Shaping a minibinder for a Bifidobacterium HTH psq-type domain

A surface that mixes greasy and charged side chains poses a double problem: a binder must cover the hydrophobic parts without stranding a charge away from water. This site on an HTH psq-type domain-containing protein from Bifidobacterium was such a surface, with aromatic and aliphatic helical residues alongside acidic and basic ones. All structures and binding effects described here came from computation, and none was measured experimentally.

Target sequence: MTIDKKVDCIKLAKAVVRQTRNDVLISKTQMTDIAVRCNRNRTTVSRALDTEDMTLSMWFASVSESEIDPLQLINEKIQEQSALADA

Starting minibinder, 89 residues: NKKYTPKEIFDKNPAARDRLEALFERFLIMLKALQEGDYSALSDSEIELVEEAAKLPGVEGIQFLLSEMSKDMDRLLAEANAEINAAEQ

The two are predicted to dock like this:
């Protein structure tokens, strides 16, 4: 069995960014703080979170500013994708 | 010698942020190689990791690569923390 049959990396990346957006909103982290951390405009950060198409530097700034564990988040989404594939 | 949180480390040692971003970039390149079977962008050690991951069933290959990245991230953060302490001594 290969990884291509059970995991879609594009879907995984989108699920990770979607969860990051939700966690940023729940934590009330300011978009301006994220933007400063990654040297971008606030609207660029906001758009990236909304479209689920985020550069690595913006994503890392988002999780760092919100104190989210990036590896735990990725692992949770991998396990969710695996559970859906098995169902 | 103080132990800082990851956020404090990134605030006090901006180079650590750059190093960690580079680590995540290599992880994404390895994931792409695992999915596509094209190893041309990988180092010899990365090829060994991806080939090991490819032997595992289902998502276990991705979890193996994440586990290896977690070890690298922990080492990187510990080194960055030590650099902060050395600069403050």
């Amino acid at each position: 069995m290969t990884i291509d049959k059970k995991v879609d990396c594009i879907k995984l990346a989108k699920a990770v960014v979607r969860q990051t957006r939700n966690d940023v909103l729940i934590s009330k982290t300011q978009m301006t703080d994220i933007a400063v951390r990654c040297n971008r405009n606030r609207t660029t950060v906001s758009r990236a979170l909304d479209t689920e198409d985020m550069t690595l530097s913006m994503w890392f700034a988002s999780v760092s500013e919100s104190e989210i564990d990036p590896l735990q988040l990725i692992n949770e989404k991998i396990q969710e994708q695996s559970a859906l594939a098995d169902a | 010698n103080k132990k800082y949180t990851p956020k404090e480390i990134f605030d006090k040692n901006p180079a650590a942020r750059d190093r960690l971003e580079a680590l995540f970039e290599r992880f994404l390149i390895m994931l792409k190689a695992l999915q596509e079977g094209d190893y041309s962008a990988l180092s010899d050690s990365e090829i060994e990791l991806v080939e090991e991951a490819a032997k595992l069933p289902g998502v276990e290959g991705i979890q193996f690569l994440l586990s290896e990245m977690s070890k690298d991230m922990d080492r990187l953060l510990a080194e960055a923390n030590a650099e902060i302490n050395a600069a403050e001594q």

In the starting model, the binder's first helix formed salt bridges from Lys7 to target Glu65 and from Asp11 to target Arg37. Its second helix set Phe24 among target Leu56, Trp59, Phe60, Leu71 and Ile74. Its fourth helix laid Val59, Ile62, Leu66, Met69 and Met73 along a stretch that included target Val7, Leu71, Ile74 and Ile78. Each design was made from the running best, initially this sequence, and compared with it.

Design 1. Arg17Pro, in the second helix, was predicted to be tolerated. The arginine had only grazed target Arg37 and Phe60, and proline made no lasting contact. Proline usually strains a helix, but little interaction was given up here, and removing a positive charge near target Arg37 brought no net gain. The starting sequence remained the running best.

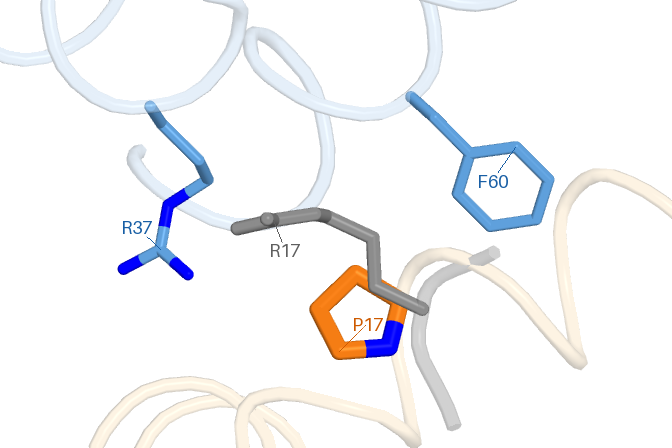
Arg17Pro near target Arg37 and Phe60, with the old side chain in gray, the new one in orange and target residues in blue. Throughout, dashed lines are the polar contacts of just the one model drawn; the text follows the consensus of the predictions, so the two can differ.

Design 2. Glu21Leu + Gln35Val underperformed in silico and was dropped. Binder Glu21 had rested against target Ser57 and Phe60, and binder Gln35 against target Cys9. With both polar side chains made hydrophobic, the binder could not be placed reliably, and the loss could not be assigned to either substitution.

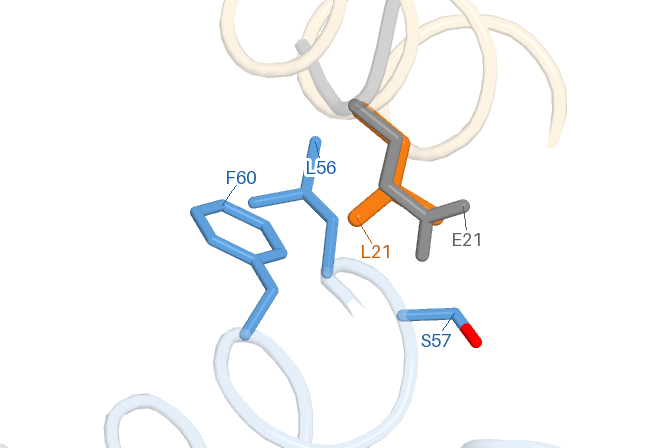
Glu21Leu beside target Leu56, Ser57 and Phe60.

Design 3. Ile62Glu, in the fourth helix, left predicted binding essentially unchanged. Isoleucine had touched target Val7 and Ile78, whereas glutamate left Ile78, stayed against Val7 and formed a hydrogen bond to its backbone. The polar bond may have offset the lost hydrophobic contact. The substitution was not kept.

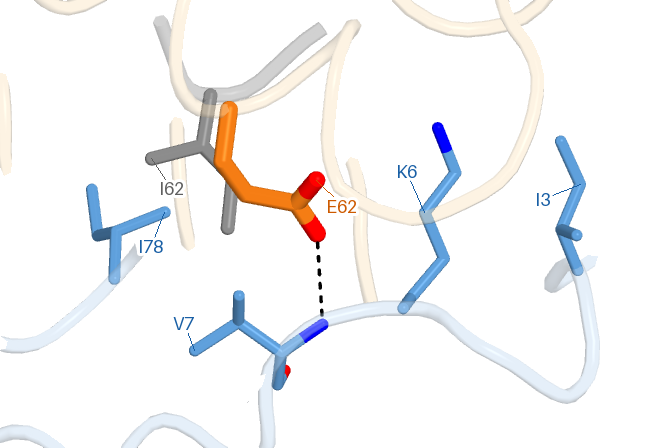
Ile62Glu among target Ile3, Lys6, Val7 and Ile78.

Design 4. Glu21Phe was predicted to diminish binding and was discarded. An aromatic ring might have seemed a natural partner for target Phe60, yet no dependable complex emerged. The spot beside target Ser57 may have suited a flexible, polar side chain better.

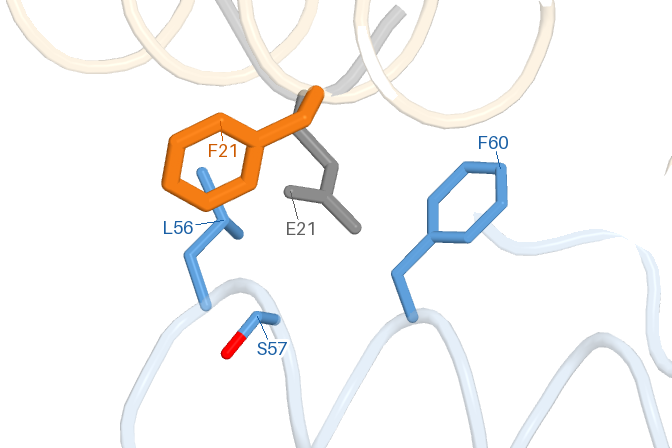
Glu21Phe beside target Leu56, Ser57 and Phe60.

Design 5. Arg17Glu was predicted to boost binding and became the running best. Where arginine had hardly engaged the target, glutamate lay against target Arg37 and Phe60 and formed a salt bridge with Arg37. Elsewhere, binder Glu21 gained a hydrogen bond to the backbone of target Ser57, and binder Lys7 lost its salt bridge while settling against target Glu65 and Glu67. Since proline had removed the same positive charge without benefit, the gain probably came from adding a complementary one.

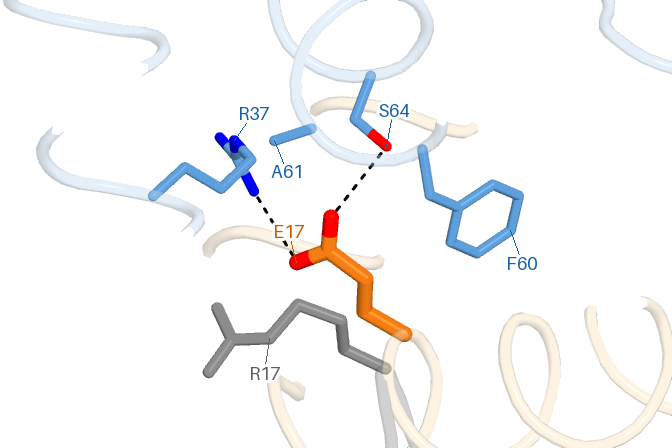
Arg17Glu with target Arg37, Phe60, Ala61 and Ser64.

Design 6. With Lys7Gln + Gly58Tyr, predicted binding was much weaker, and neither was kept. Binder Lys7 had lain against target Glu65 and Glu67, while Gly58, in a binder loop, had just brushed target Lys5. The variant had no convincing bound arrangement. Either the lost charge or the new bulk in the loop could have been responsible.

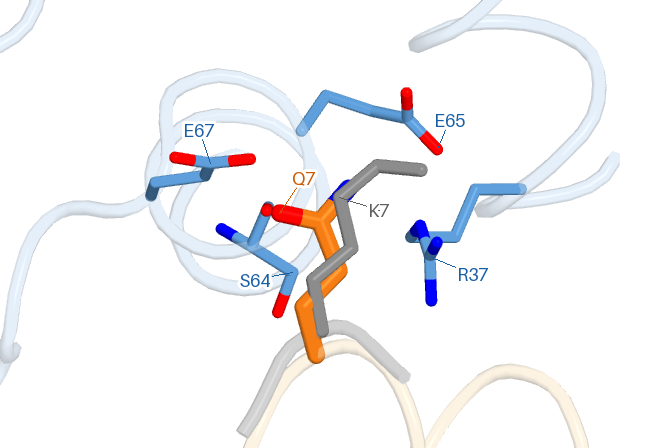
Lys7Gln near target Arg37, Ser64, Glu65 and Glu67.

Design 7. Asp11Ser was predicted to be severely damaging and was rejected. It removed the first helix's salt bridge to target Arg37, and the binder's position became uncertain. A short, neutral hydroxyl side chain apparently could not stand in for the carboxylate.

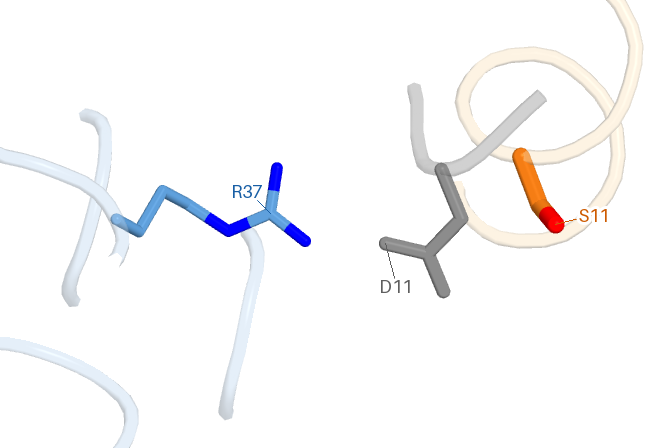
Asp11Ser opposite target Arg37.

Design 8. Gln35Lys underperformed by a wide margin in silico, so the glutamine stayed. It had sat against target Cys9, but the lysine variant gave no trustworthy structure. Repulsion from nearby target Lys6 was one possible cause.

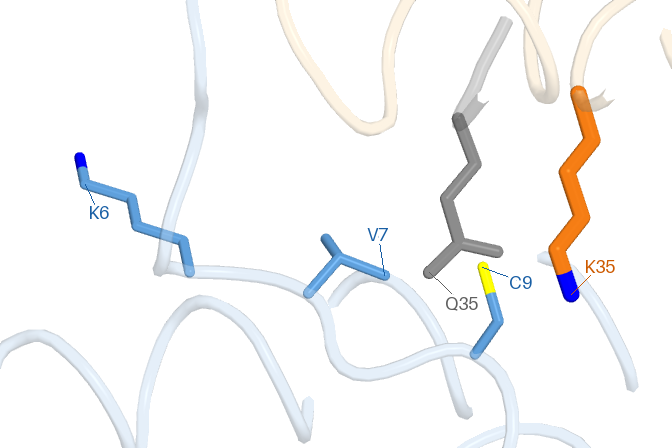
Gln35Lys near target Lys6, Val7 and Cys9.

Design 9. Lys7Gln + Glu21Ile was predicted to diminish binding sharply and was set aside. The pair removed the positive charge beside target Glu65 and Glu67, along with the glutamate that met target Leu56 and Ser57. No reliable complex remained to inspect, and the two effects could not be separated.

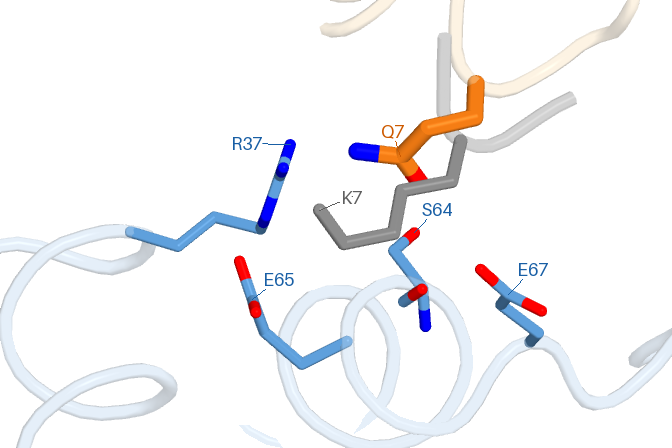
Lys7Gln with target Arg37, Ser64, Glu65 and Glu67.

Design 10. Glu21Ala made predicted binding far weaker and was not retained. Trimming the side chain that had met target Leu56 and Ser57 left the binder without a well-defined placement. Because small alanine and large phenylalanine had both fared poorly, loss of the glutamate itself was a likelier explanation than crowding.

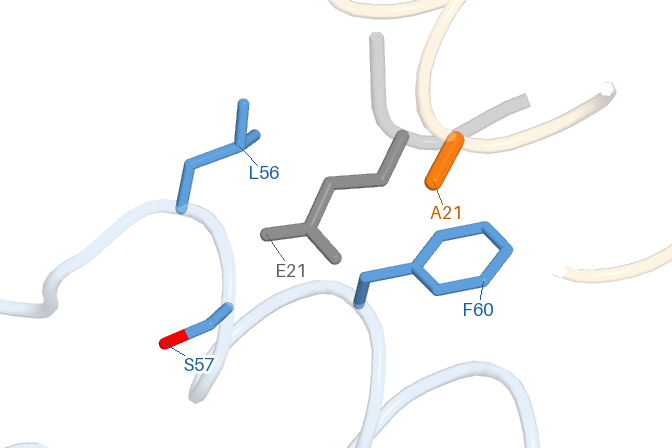
Glu21Ala beside target Leu56, Ser57 and Phe60.

Design 11. Lys7Arg + Phe24Trp was predicted to be highly damaging and was dropped. Both substitutions preserved chemical class, yet no credible complex resulted. Binder Phe24 had been surrounded by target Leu56, Trp59, Phe60, Pro70 and Leu71, where a larger indole might not have fitted. Arginine near target Arg37 could equally have contributed.

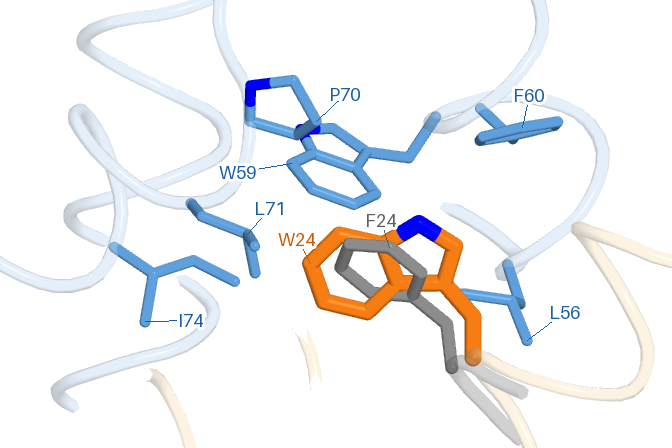
Phe24Trp among target Leu56, Trp59, Phe60, Pro70, Leu71 and Ile74.

Design 12. Glu25Leu greatly underperformed in silico, leaving the running best unchanged. This second-helix glutamate had made only glancing contact with target Leu56, and the variant could not be positioned with confidence. The contacts did not explain so large a loss.

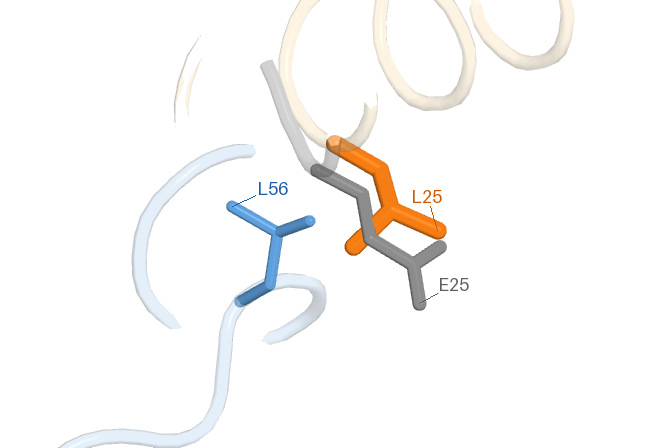
Glu25Leu near target Leu56.

Design 13. Leu28Met was predicted to be tolerated, though it was not carried forward. Leucine had leaned on target Leu56 from the second helix, while methionine found no consistent partner. Binder Leu66 meanwhile picked up target Leu71, so the lost contact was perhaps either minor or compensated.

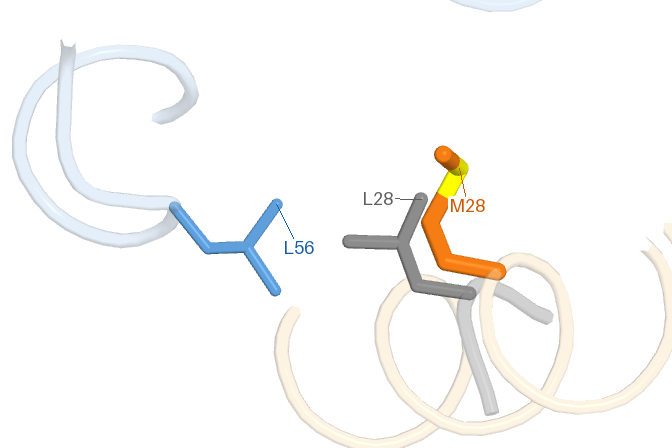
Leu28Met near target Leu56.

Design 14. For Phe10Lys + Gln63Val, predicted binding was much weaker, and the pair was discarded. Binder Phe10 had contacted target Ser64, and binder Gln63 target Ile78. Replacing a ring with a charge could have spoiled packing, and valine is a poorer helix former than glutamine, but with no reliable structure and no single substitutions, the cause stayed open.

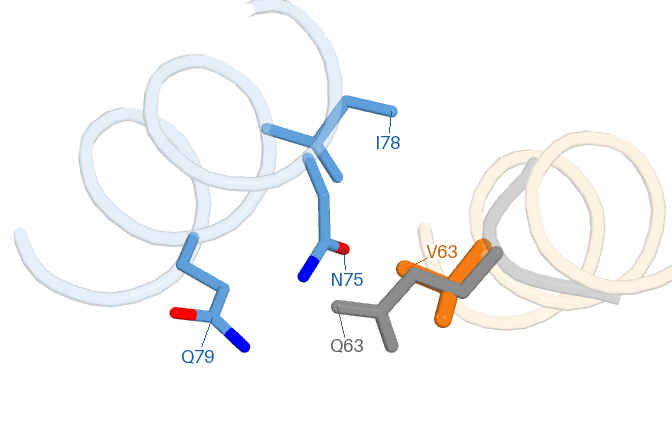
Gln63Val, laid onto the earlier design's pose, near target Asn75, Ile78 and Gln79.

Design 15. Lys7Tyr was predicted to diminish binding greatly, so lysine stayed. The variant settled into no clear binding mode. This design isolated binder position 7 and suggested that a flexible, positive side chain suited target Glu65 and Glu67, despite the like charge of target Arg37 nearby.

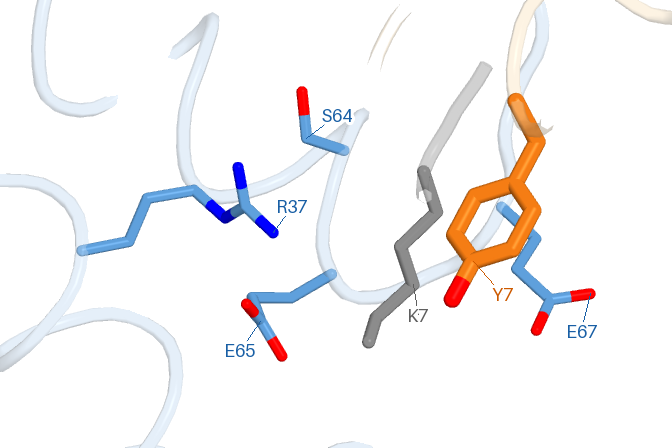
Lys7Tyr near target Arg37, Ser64, Glu65 and Glu67.

Design 16. Asp11His underperformed in silico and was rejected. Histidine, like serine, offered target Arg37 no negative charge, and again the modelled complex was uncertain. Two quite different replacements thus pointed to the salt bridge as the aspartate's likely contribution.

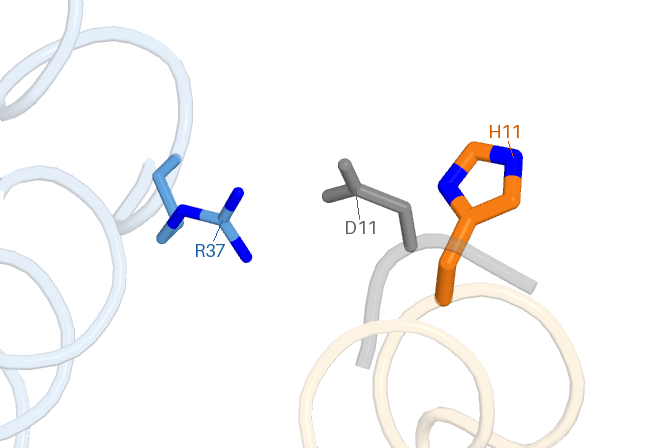
Asp11His opposite target Arg37.

Design 17. Leu20Gly was predicted to be strongly advantageous and became the running best. Leucine had pressed against target Phe60 from the second helix, whereas glycine scarcely reached it. Binder Leu66 gained contact with target Leu71, while binder Glu21 lost its hydrogen bond to target Ser57 and binder Met73 left target Pro70. These contacts did not explain the large gain, especially as glycine tends to destabilize helices. Removing bulk may have let the binder seat more comfortably.

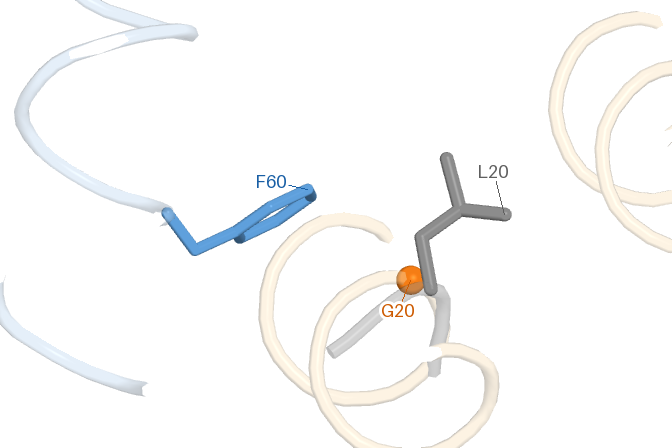
Leu20Gly beside target Phe60.

Design 18. Leu28Phe + Ile62Ala outperformed the running best in silico, and both were kept. Binder residue 28 switched from target Leu56 to Ile74, while the smaller Ala62 still touched target Val7 and Ile78. Binder Phe27 also reached target Ile74, binder Gln35 hydrogen-bonded to the backbone of target Cys9, and binder Lys7 regained its salt bridge to target Glu65, although binder Phe24 lost target Leu56. Redistributing bulk may have improved the fit, but neither substitution could be credited alone.

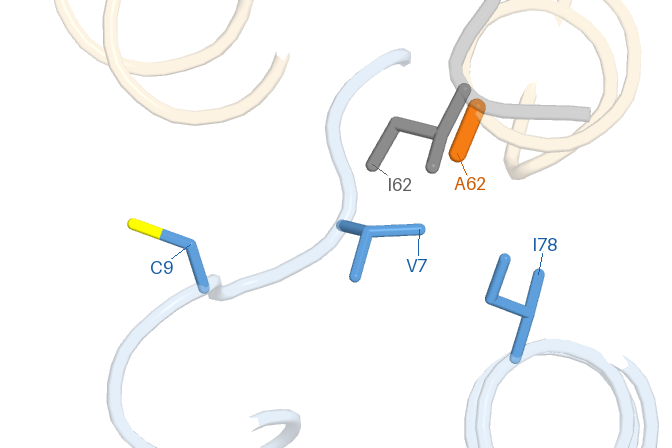
Ile62Ala among target Val7, Cys9 and Ile78.

The best design overall was design 18, carrying Arg17Glu + Leu20Gly + Leu28Phe + Ile62Ala. Its predicted binding was far stronger than that of the start, and its interface was modelled with confidence.

Final sequence: NKKYTPKEIFDKNPAAEDRGEALFERFFIMLKALQEGDYSALSDSEIELVEEAAKLPGVEGAQFLLSEMSKDMDRLLAEANAEINAAEQ

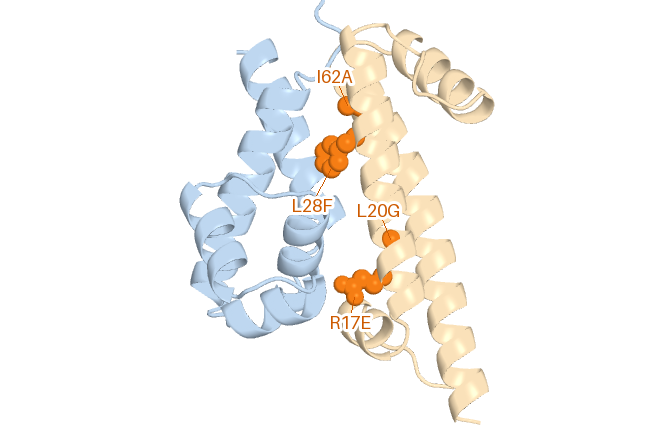
The whole final complex, with the target in pale blue, the binder in pale orange and side chains that differ from the start as orange spheres.

Taken together, the predictions favored a hydrophobic center flanked by matched charges. In the best model, binder Phe24 sat among target Trp59, Phe60, Pro70, Leu71 and Ile74, with binder Phe27 and Phe28 also covering Ile74. Binder Val59, Ala62, Leu66 and Met73 supplied nonpolar contacts along target Val7, Ile78 and Leu71. Around this center, the preference was for acidic side chains at binder positions 11 and 17 facing target Arg37, lysine at 7 facing target Glu65, glutamates at 21 and 25, and glutamine at 35 beside target Cys9.

More bulk was not consistently favored: glycine did much better than leucine at binder position 20, and phenylalanine at 28 was tested only together with alanine at 62. The predictions argued against removing the binder's charges at 7 or 11, placing lysine at 35, or making 21 or 25 hydrophobic, even though both lay beside hydrophobic target residues.